Researcher: The target is a coiled coil domain-containing protein from Cyanobacteriota: MTLQNEKRQVYQDKVKAQLDKFNAQIDEMKAKANQAKADTALEYNNKLEEIYTKRDAAQAKLEELQKASEQAWGEMQVGFEKAWKELNTAFESAVAKLK

The starting nanobody, numbered sequentially along its chain, is: QVQLQESGGGLVQSGGSLRLSCAASRNITLFAEMGWYRQAPGNQRELVASIDFLDIIEYVDSVKGRFTISRDIAENTVYLQMNSLNPEDTAVYYCKGTDIEGDRPVDYWGKGTQVTVSS

Predicted complex (target, then binder):
């Protein structure tokens, strides 16, 4: 019981730290978009909108995890991991375009 | 199609070391979890070590302090460093990757690599 609760808390803490890290990376991308030429800036901003949407979805899933009962934890964890995979994929796509 | 390919198995004397590698055909940061499992003849396949997308690592008690799981994102490869091997570590070692497809976890398995520890 205590060990399982500790593992869930570590998971939540690391997820929160990873989302904070992503927010910093998004800020860097936004700064690059502000410095880019008009056509490139539009592409950057379109990619940023997709990332914001997926970041907000991942944040919402983290909040569900934090409130989940023991019975619901596994389903909430899968839901978060899906949202995280989508966010990471969108970010990788945007980074590839910036190179 | 996701493919996992293990290598690094072989015959080693008790007390020796091996390093297993699992090369993935896709970016390993997109797996929810990857890990190593082993199966000796007549036994169920059991977890040895796992590492998830947050770098949270778990080991079965019998390998703690002797085995180390790690990953190299640039090479799309997960490793298992096995030190202080003993005959009870003899098994086929399988790499597993868990992906979230749709709304479900889906496991992908490698073909396995034999590790044999002689006394």
């Amino acid at each position: 019981m205590t060990l399982q609760n500790e593992k869930r808390q570590v998971y939540q803490d690391k997820v929160k730290a990873q989302l904070d890290k992503f927010n910093a990376q998004i800020d860097e991308m936004k700064a690059k978009a502000n410095q880019a030429k008009a056509d490139t800036a539009l592409e950057y901003n379109n990619k940023l909108e997709e990332i914001y949407t997926k970041r907000d979805a991942a944040q919402a899933k983290l909040e569900e995890l934090q409130k989940a009962s023991e019975q619901a934890w596994g389903e909430m964890q899968v839901g978060f991991e899906k949202a995280w995979k989508e966010l990471n994929t969108a970010f990788e796509s945007a980074v590839a375009k910036l190179k | 199609q996701v493919q996992l390919q293990e290598s690094g198995g072989g015959l080693v004397q008790s007390g020796g070391s091996l390093r297993l590698s699992c090369a993935a055909s896709r970016n390993i940061t997109l797996f929810a979890e990857m890990g190593w499992y082993r199966q000796a003849p007549g036994n169920q396949r059991e977890l040895v070590a796992s590492i998830d997308f947050l770098d949270i690592i778990e080991y079965v008690d019998s390998v703690k302090g002797r085995f180390t799981i790690s990953r190299d994102i640039a090479e799309n490869t997960v490793y298992l460093q096995m030190n202080s091997l003993n005959p009870e570590d003899t098994a086929v070692y399988y790499c597993k990757g868990t992906d979230i497809e749709g709304d479900r976890p889906v496991d992908y398995w490698g073909k396995g690599t034999q590790v044999t520890v002689s006394s």

Modeller: Every structure and binding outcome here comes from prediction rather than measurement.

Researcher: The first round is F53W, in the binder's CDR2. F53 nestles against the target's Y11, F80, E81 and W84. What happens?

Modeller: The edit is predicted to diminish binding, and the nanobody can no longer be placed reliably. Tryptophan's double ring may be too big for this largely aromatic site. The starting design remains the current lead.

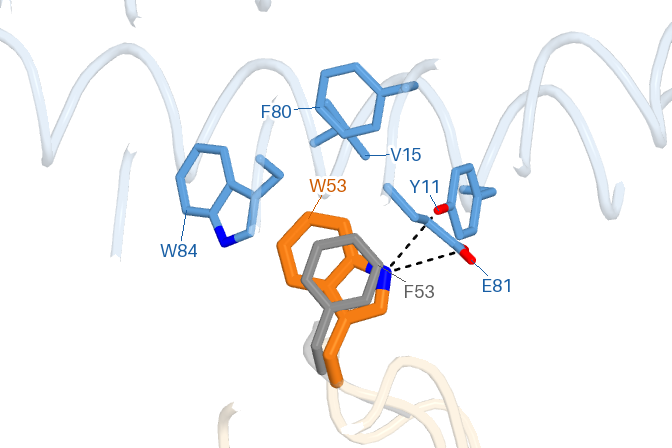
F53W beside the target's Y11, F80, E81 and W84, with the old side chain gray, the new one orange and target residues blue. In every panel, a dashed line is a polar contact in that particular model; a bond that most other predictions lack is treated as absent in the text.

Researcher: What about L30N+D52N? L30, in CDR1, leans on the target's N88, while D52, in CDR2, only grazes the target's Y11.

Modeller: Computed binding goes up, and both edits enter the current lead. N30 hydrogen-bonds to N88, while N52 still just grazes Y11. An amide plausibly suits a polar neighbor better than leucine does, but with the edits paired, neither can take the credit alone.

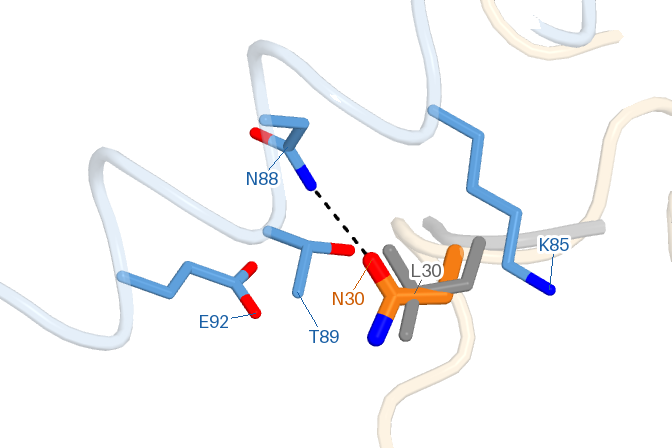
L30N near the target's K85, N88, T89 and E92.

Researcher: And N30S, replacing the asparagine that bonds to the target's N88?

Modeller: That is predicted to diminish binding, so N30 stays. Serine loses the bond and merely brushes the target's K85. It is polar too, but probably too short to reach N88.

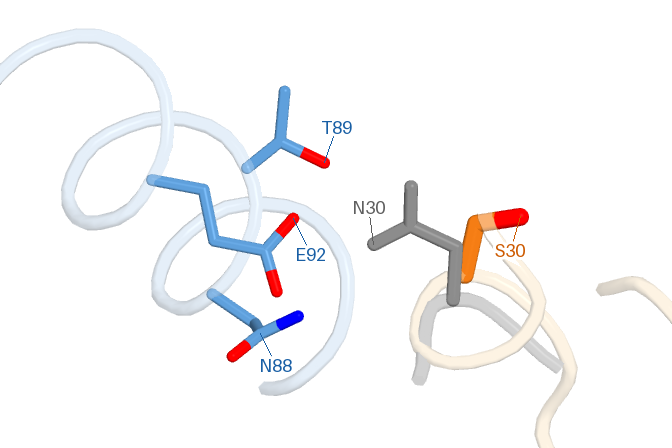
N30S with the target's N88, T89 and E92.

Researcher: Next door in CDR1, T29 hydrogen-bonds to the target's E92. How does T29V fare?

Modeller: Computed binding holds about level, and the current lead keeps T29. Valine, similar in shape but without a hydroxyl, makes only faint contact with the target's N88 and E92, and the binder's L54 loses touch with the target's Q18. The contacts don't explain why these losses cost so little.

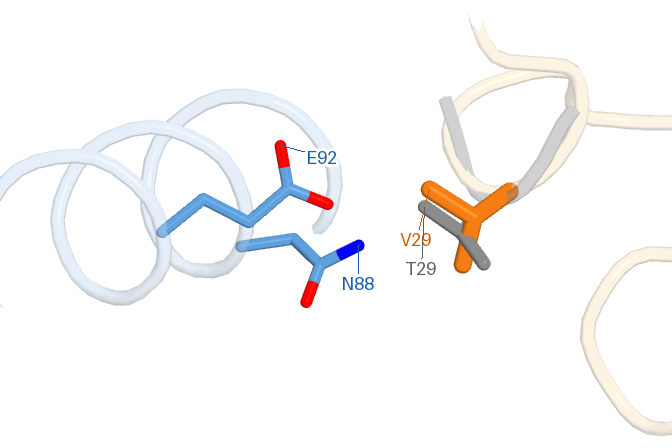
T29V facing the target's N88 and E92.

Researcher: In CDR3, D99 forms a salt bridge with the target's K85. What does D99Y do?

Modeller: It is predicted to leave binding about the same and is not adopted. Tyrosine lies against K85, while the binder's N30 gains contact with K85 and its A32 with the target's E81. Lysine has a long hydrocarbon stem that a ring can rest on, so packing may offset the lost charge pair.

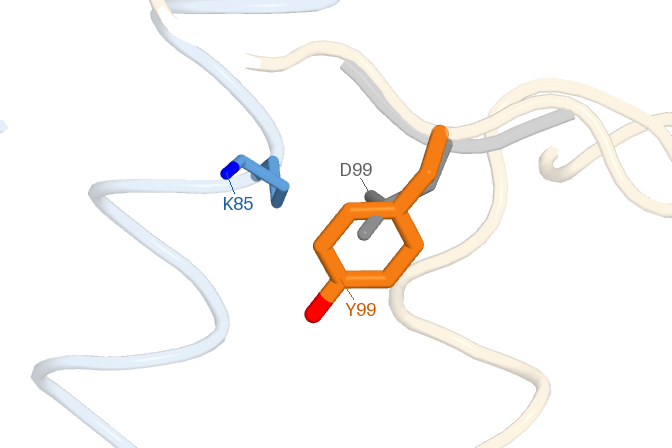
D99Y next to the target's K85.

Researcher: E58, in CDR2, has a salt bridge to the target's K7. What comes of E58M?

Modeller: Computed binding goes down, so E58 stays. Methionine finds no lasting hold on the target. It has the length but lacks the negative charge, which seems to be what matters opposite K7.

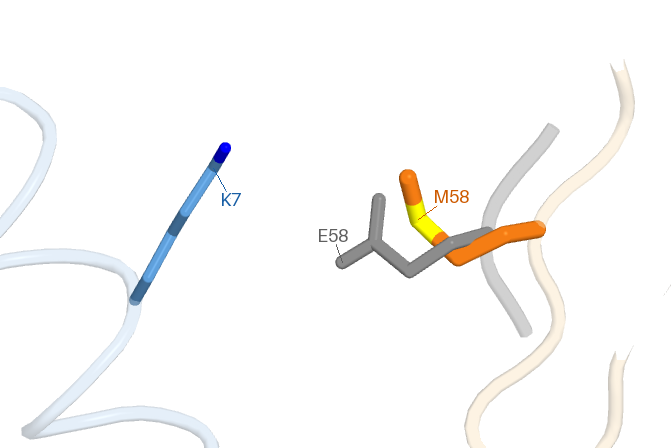
E58M opposite the target's K7.

Researcher: Suppose D99, the partner of the target's K85, is replaced through D99A.

Modeller: This is predicted to diminish binding, and the current lead stands. Alanine makes no sustained contact. The binder's E101 takes up a salt bridge with K85 and its D103 rests against the target's K82, apparently without making up the loss. Position 99 seems to need to engage K85, by either charge or packing.

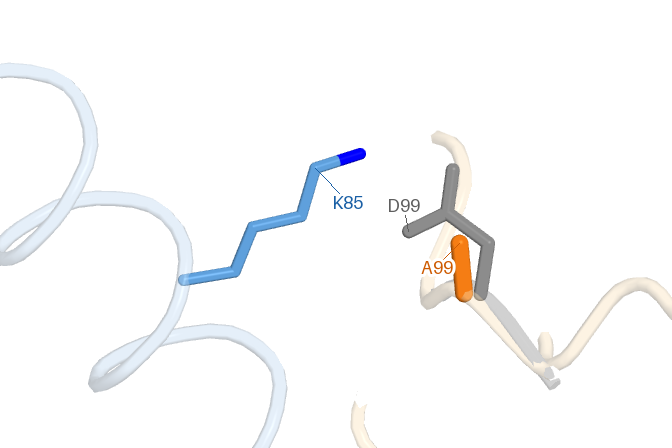
D99A with the target's K85.

Researcher: Back in CDR2, L54 sits among the target's Y11, K14, V15 and Q18. What about L54V?

Modeller: Computed binding goes up, and V54 joins the current lead. Valine gives up Y11 but keeps K14, V15 and Q18, and the binder's F53 now reaches V15 as well. A shorter hydrophobic side chain may let the neighboring ring settle more fully against the helix.

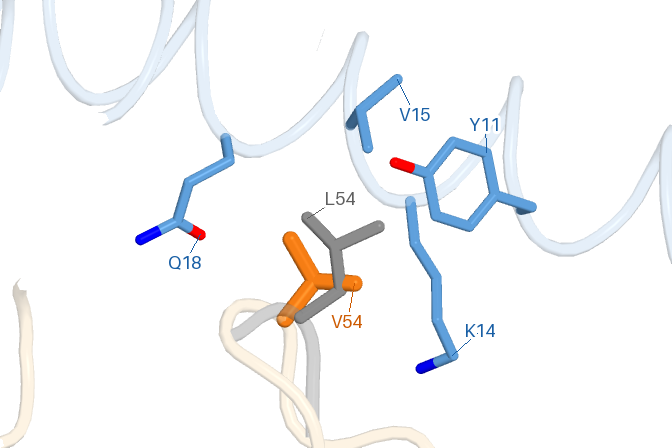
L54V among the target's Y11, K14, V15 and Q18.

Researcher: The next round is N52V+F53Y. N52 skims the target's Y11, and F53 contacts its Y11, V15, F80, E81 and W84.

Modeller: The pair is predicted to diminish binding sharply and is dropped. No trustworthy binding arrangement emerges, so there are no new contacts to read. Tyrosine's hydroxyl may be awkward in a greasy site, or valine may disturb the loop; this round cannot separate them.

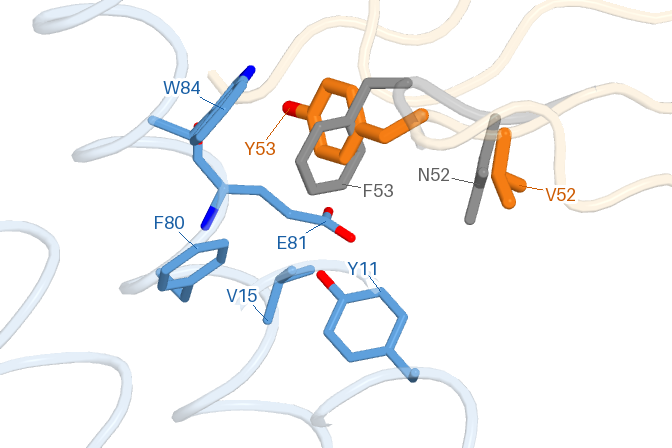
N52V+F53Y laid onto the earlier design's pose, near the target's Y11, V15, F80, E81 and W84.

Researcher: In the current lead, T29 hydrogen-bonds to the target's N88 and E92. How does T29S compare?

Modeller: It is predicted to boost binding and is carried forward. Serine keeps both bonds, and the binder's N30 adds one to the target's T89. Shedding a methyl group while keeping the hydroxyl probably lets CDR1 fit more snugly.

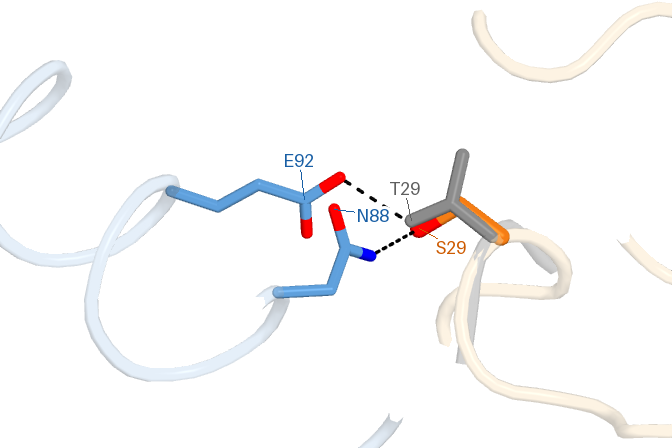
T29S beside the target's N88 and E92.

Researcher: Then N27F+S29G, both in CDR1? N27 hydrogen-bonds to the target's E92, and S29 to N88 and E92.

Modeller: Computed binding is essentially unchanged, and so is the current lead. F27 lies against E92, and G29 bonds to N88 through its backbone. Those contacts may stand in for the lost side-chain bonds, though one edit could also be masking the other.

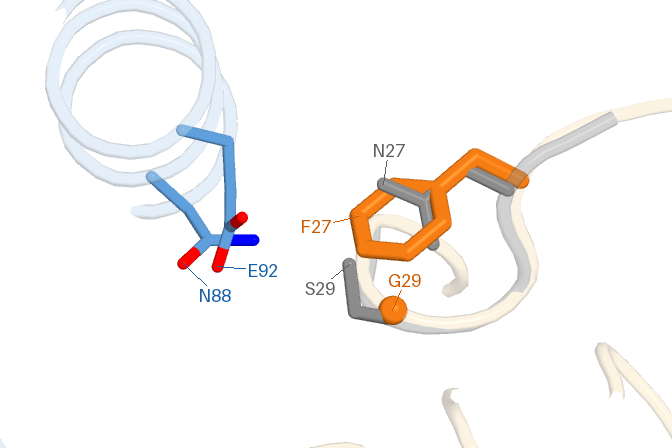
N27F+S29G near the target's N88 and E92.

Researcher: What happens with V54H+P105L? V54 touches the target's K14, V15 and Q18, and P105, in CDR3, rests on its V78.

Modeller: Computed binding goes down steeply, and neither edit is kept. H54 contacts the target's Y11, V15 and W84 and hydrogen-bonds to Q18 and E81, while L105 has no stable partner. Elsewhere, the binder's F53 loses Y11 and V15, and its S29 loses the bond to N88. Histidine may crowd F53, and removing proline may loosen CDR3. Either way, new hydrogen bonds do not guarantee a better interface.

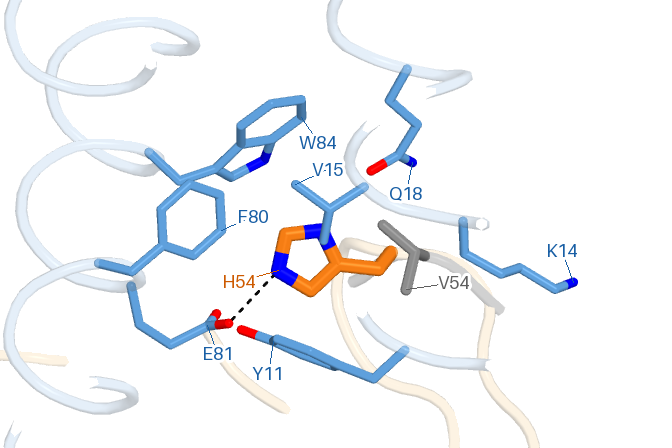
V54H among the target's Y11, K14, V15, Q18, F80, E81 and W84.

Researcher: I100, in CDR3, lies across the target's V78, E81 and K82, and its backbone bonds to K85. What does I100S do?

Modeller: It is predicted to diminish binding, so I100 remains. Serine touches only E81. The binder's D103 also loses its salt bridge to K82, although E101 gains one to K85. Isoleucine's bulk likely covers this stretch of helix and helps position the loop.

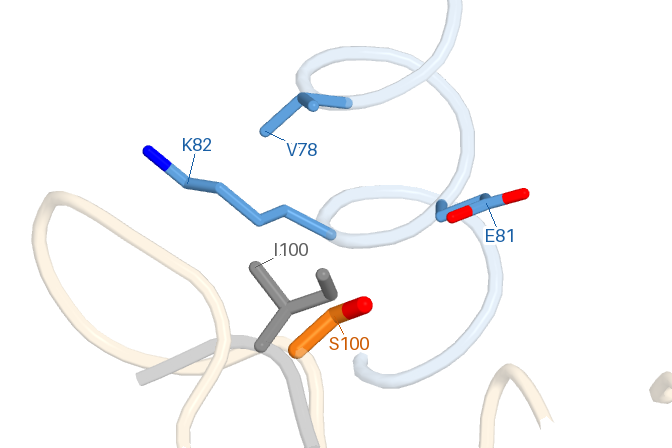
I100S against the target's V78, E81 and K82.

Researcher: And F53Y+I100V? That alters both the ring beside the target's Y11, V15, F80, E81 and W84 and the isoleucine spanning V78, E81 and K82.

Modeller: Computed binding goes down, and the current lead stays. Y53 gains a hydrogen bond to Y11 and keeps its other neighbors except V15. V100 retains K82 and the backbone bond to K85 but loses V78 and E81. Thinner packing at either position could be responsible.

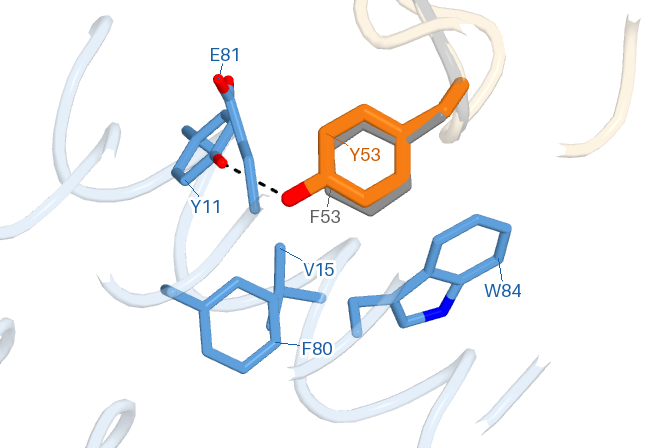
F53Y with the target's Y11, V15, F80, E81 and W84.

Researcher: A32, in CDR1, makes only slight contact with the target's E81. How about A32Y?

Modeller: It is predicted to diminish binding greatly and is discarded. The complex has no dependable predicted arrangement. There may be no room for a ring here; light contact need not mean empty space.

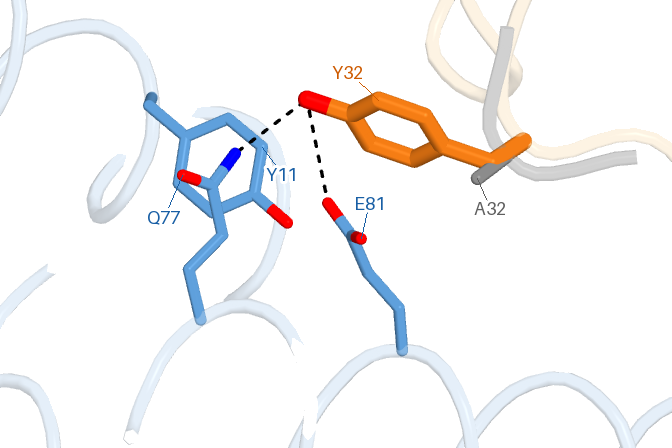
A32Y near the target's Y11, Q77 and E81.

Researcher: What about S29I, where serine bonds to the target's N88 and E92?

Modeller: Computed binding goes down by a wide margin, so S29 stays. Isoleucine presses against N88 without either bond, the binder's N30 loses its bonds to N88 and T89, and its R26 comes near the target's like-charged K85. Since valine is tolerated in an earlier lead, the likely trouble is extra bulk displacing the loop, more than the missing hydroxyl.

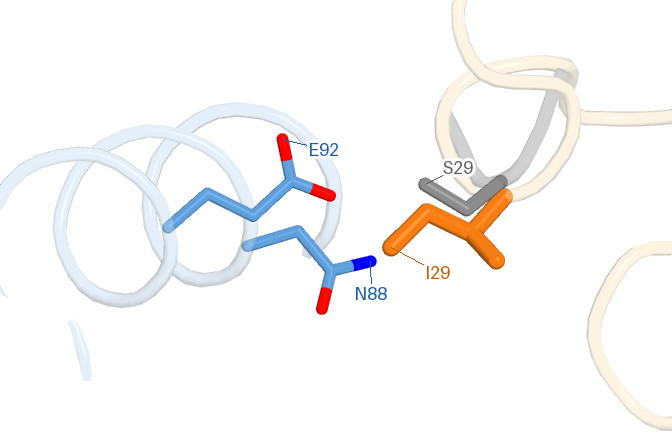
S29I facing the target's N88 and E92.

Researcher: N30 now touches the target's K85 and hydrogen-bonds to N88 and T89. What does N30Y give?

Modeller: The edit is predicted to diminish binding and is not kept. Tyrosine spreads over K85, N88, T89 and the target's E92, but makes neither hydrogen bond. Broader coverage seems a poor trade on this polar patch.

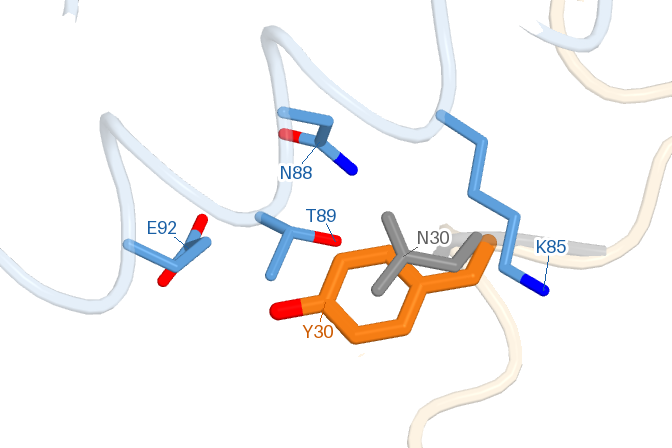
N30Y over the target's K85, N88, T89 and E92.

Researcher: And N30F, in place of that same asparagine bonded to the target's N88 and T89?

Modeller: Computed binding goes down, leaving N30 in place. Phenylalanine covers N88, T89 and E92 but cannot make asparagine's bonds. The binder's N27 and S29 also lose their bonds to E92, and R26 approaches the target's K85, positive against positive. The ring probably disrupts the surrounding polar network.

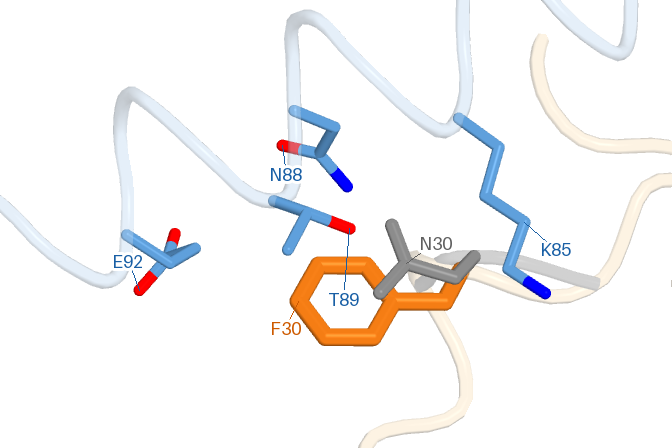
N30F beside the target's K85, N88, T89 and E92.

Researcher: Which design comes out best overall?

Modeller: The one carrying T29S+L30N+D52N+L54V. It is predicted to bind far better than the start, though its interface is modelled with only moderate confidence. Its sequence is: QVQLQESGGGLVQSGGSLRLSCAASRNISNFAEMGWYRQAPGNQRELVASINFVDIIEYVDSVKGRFTISRDIAENTVYLQMNSLNPEDTAVYYCKGTDIEGDRPVDYWGKGTQVTVSS

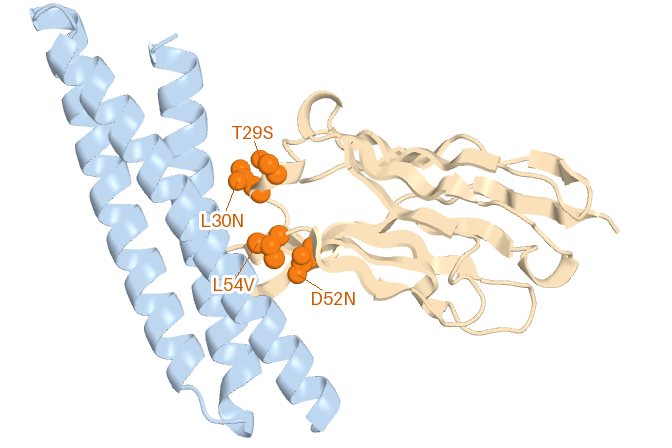
The whole final complex, with the target pale blue, the binder pale orange and side chains that differ from the start as orange spheres.

Researcher: So what does this target want from a binder?

Modeller: The predictions favor a closely fitted hydrophobic CDR2: phenylalanine at 53 against the target's Y11, V15, F80 and W84, with a compact valine at 54. I56, never varied, sits alongside on the target's V10, Y11 and K14. In CDR3, they favor isoleucine at 100 across the target's V78, E81 and K82, with P105 also resting on V78.

The target's lysines pair with the binder's acids: K7 with E58, K85 with D99 and K82 with D103, although tyrosine does about as well at 99. Facing the target's N88, T89 and E92, the predictions favor a polar CDR1, with a small serine at 29 and asparagine at 30, supported by N27.

They argue against larger rings at 53, bulk at 29 or 32, aromatics or serine at 30, and side chains at 58, 99 or 100 that give up their hold on the target.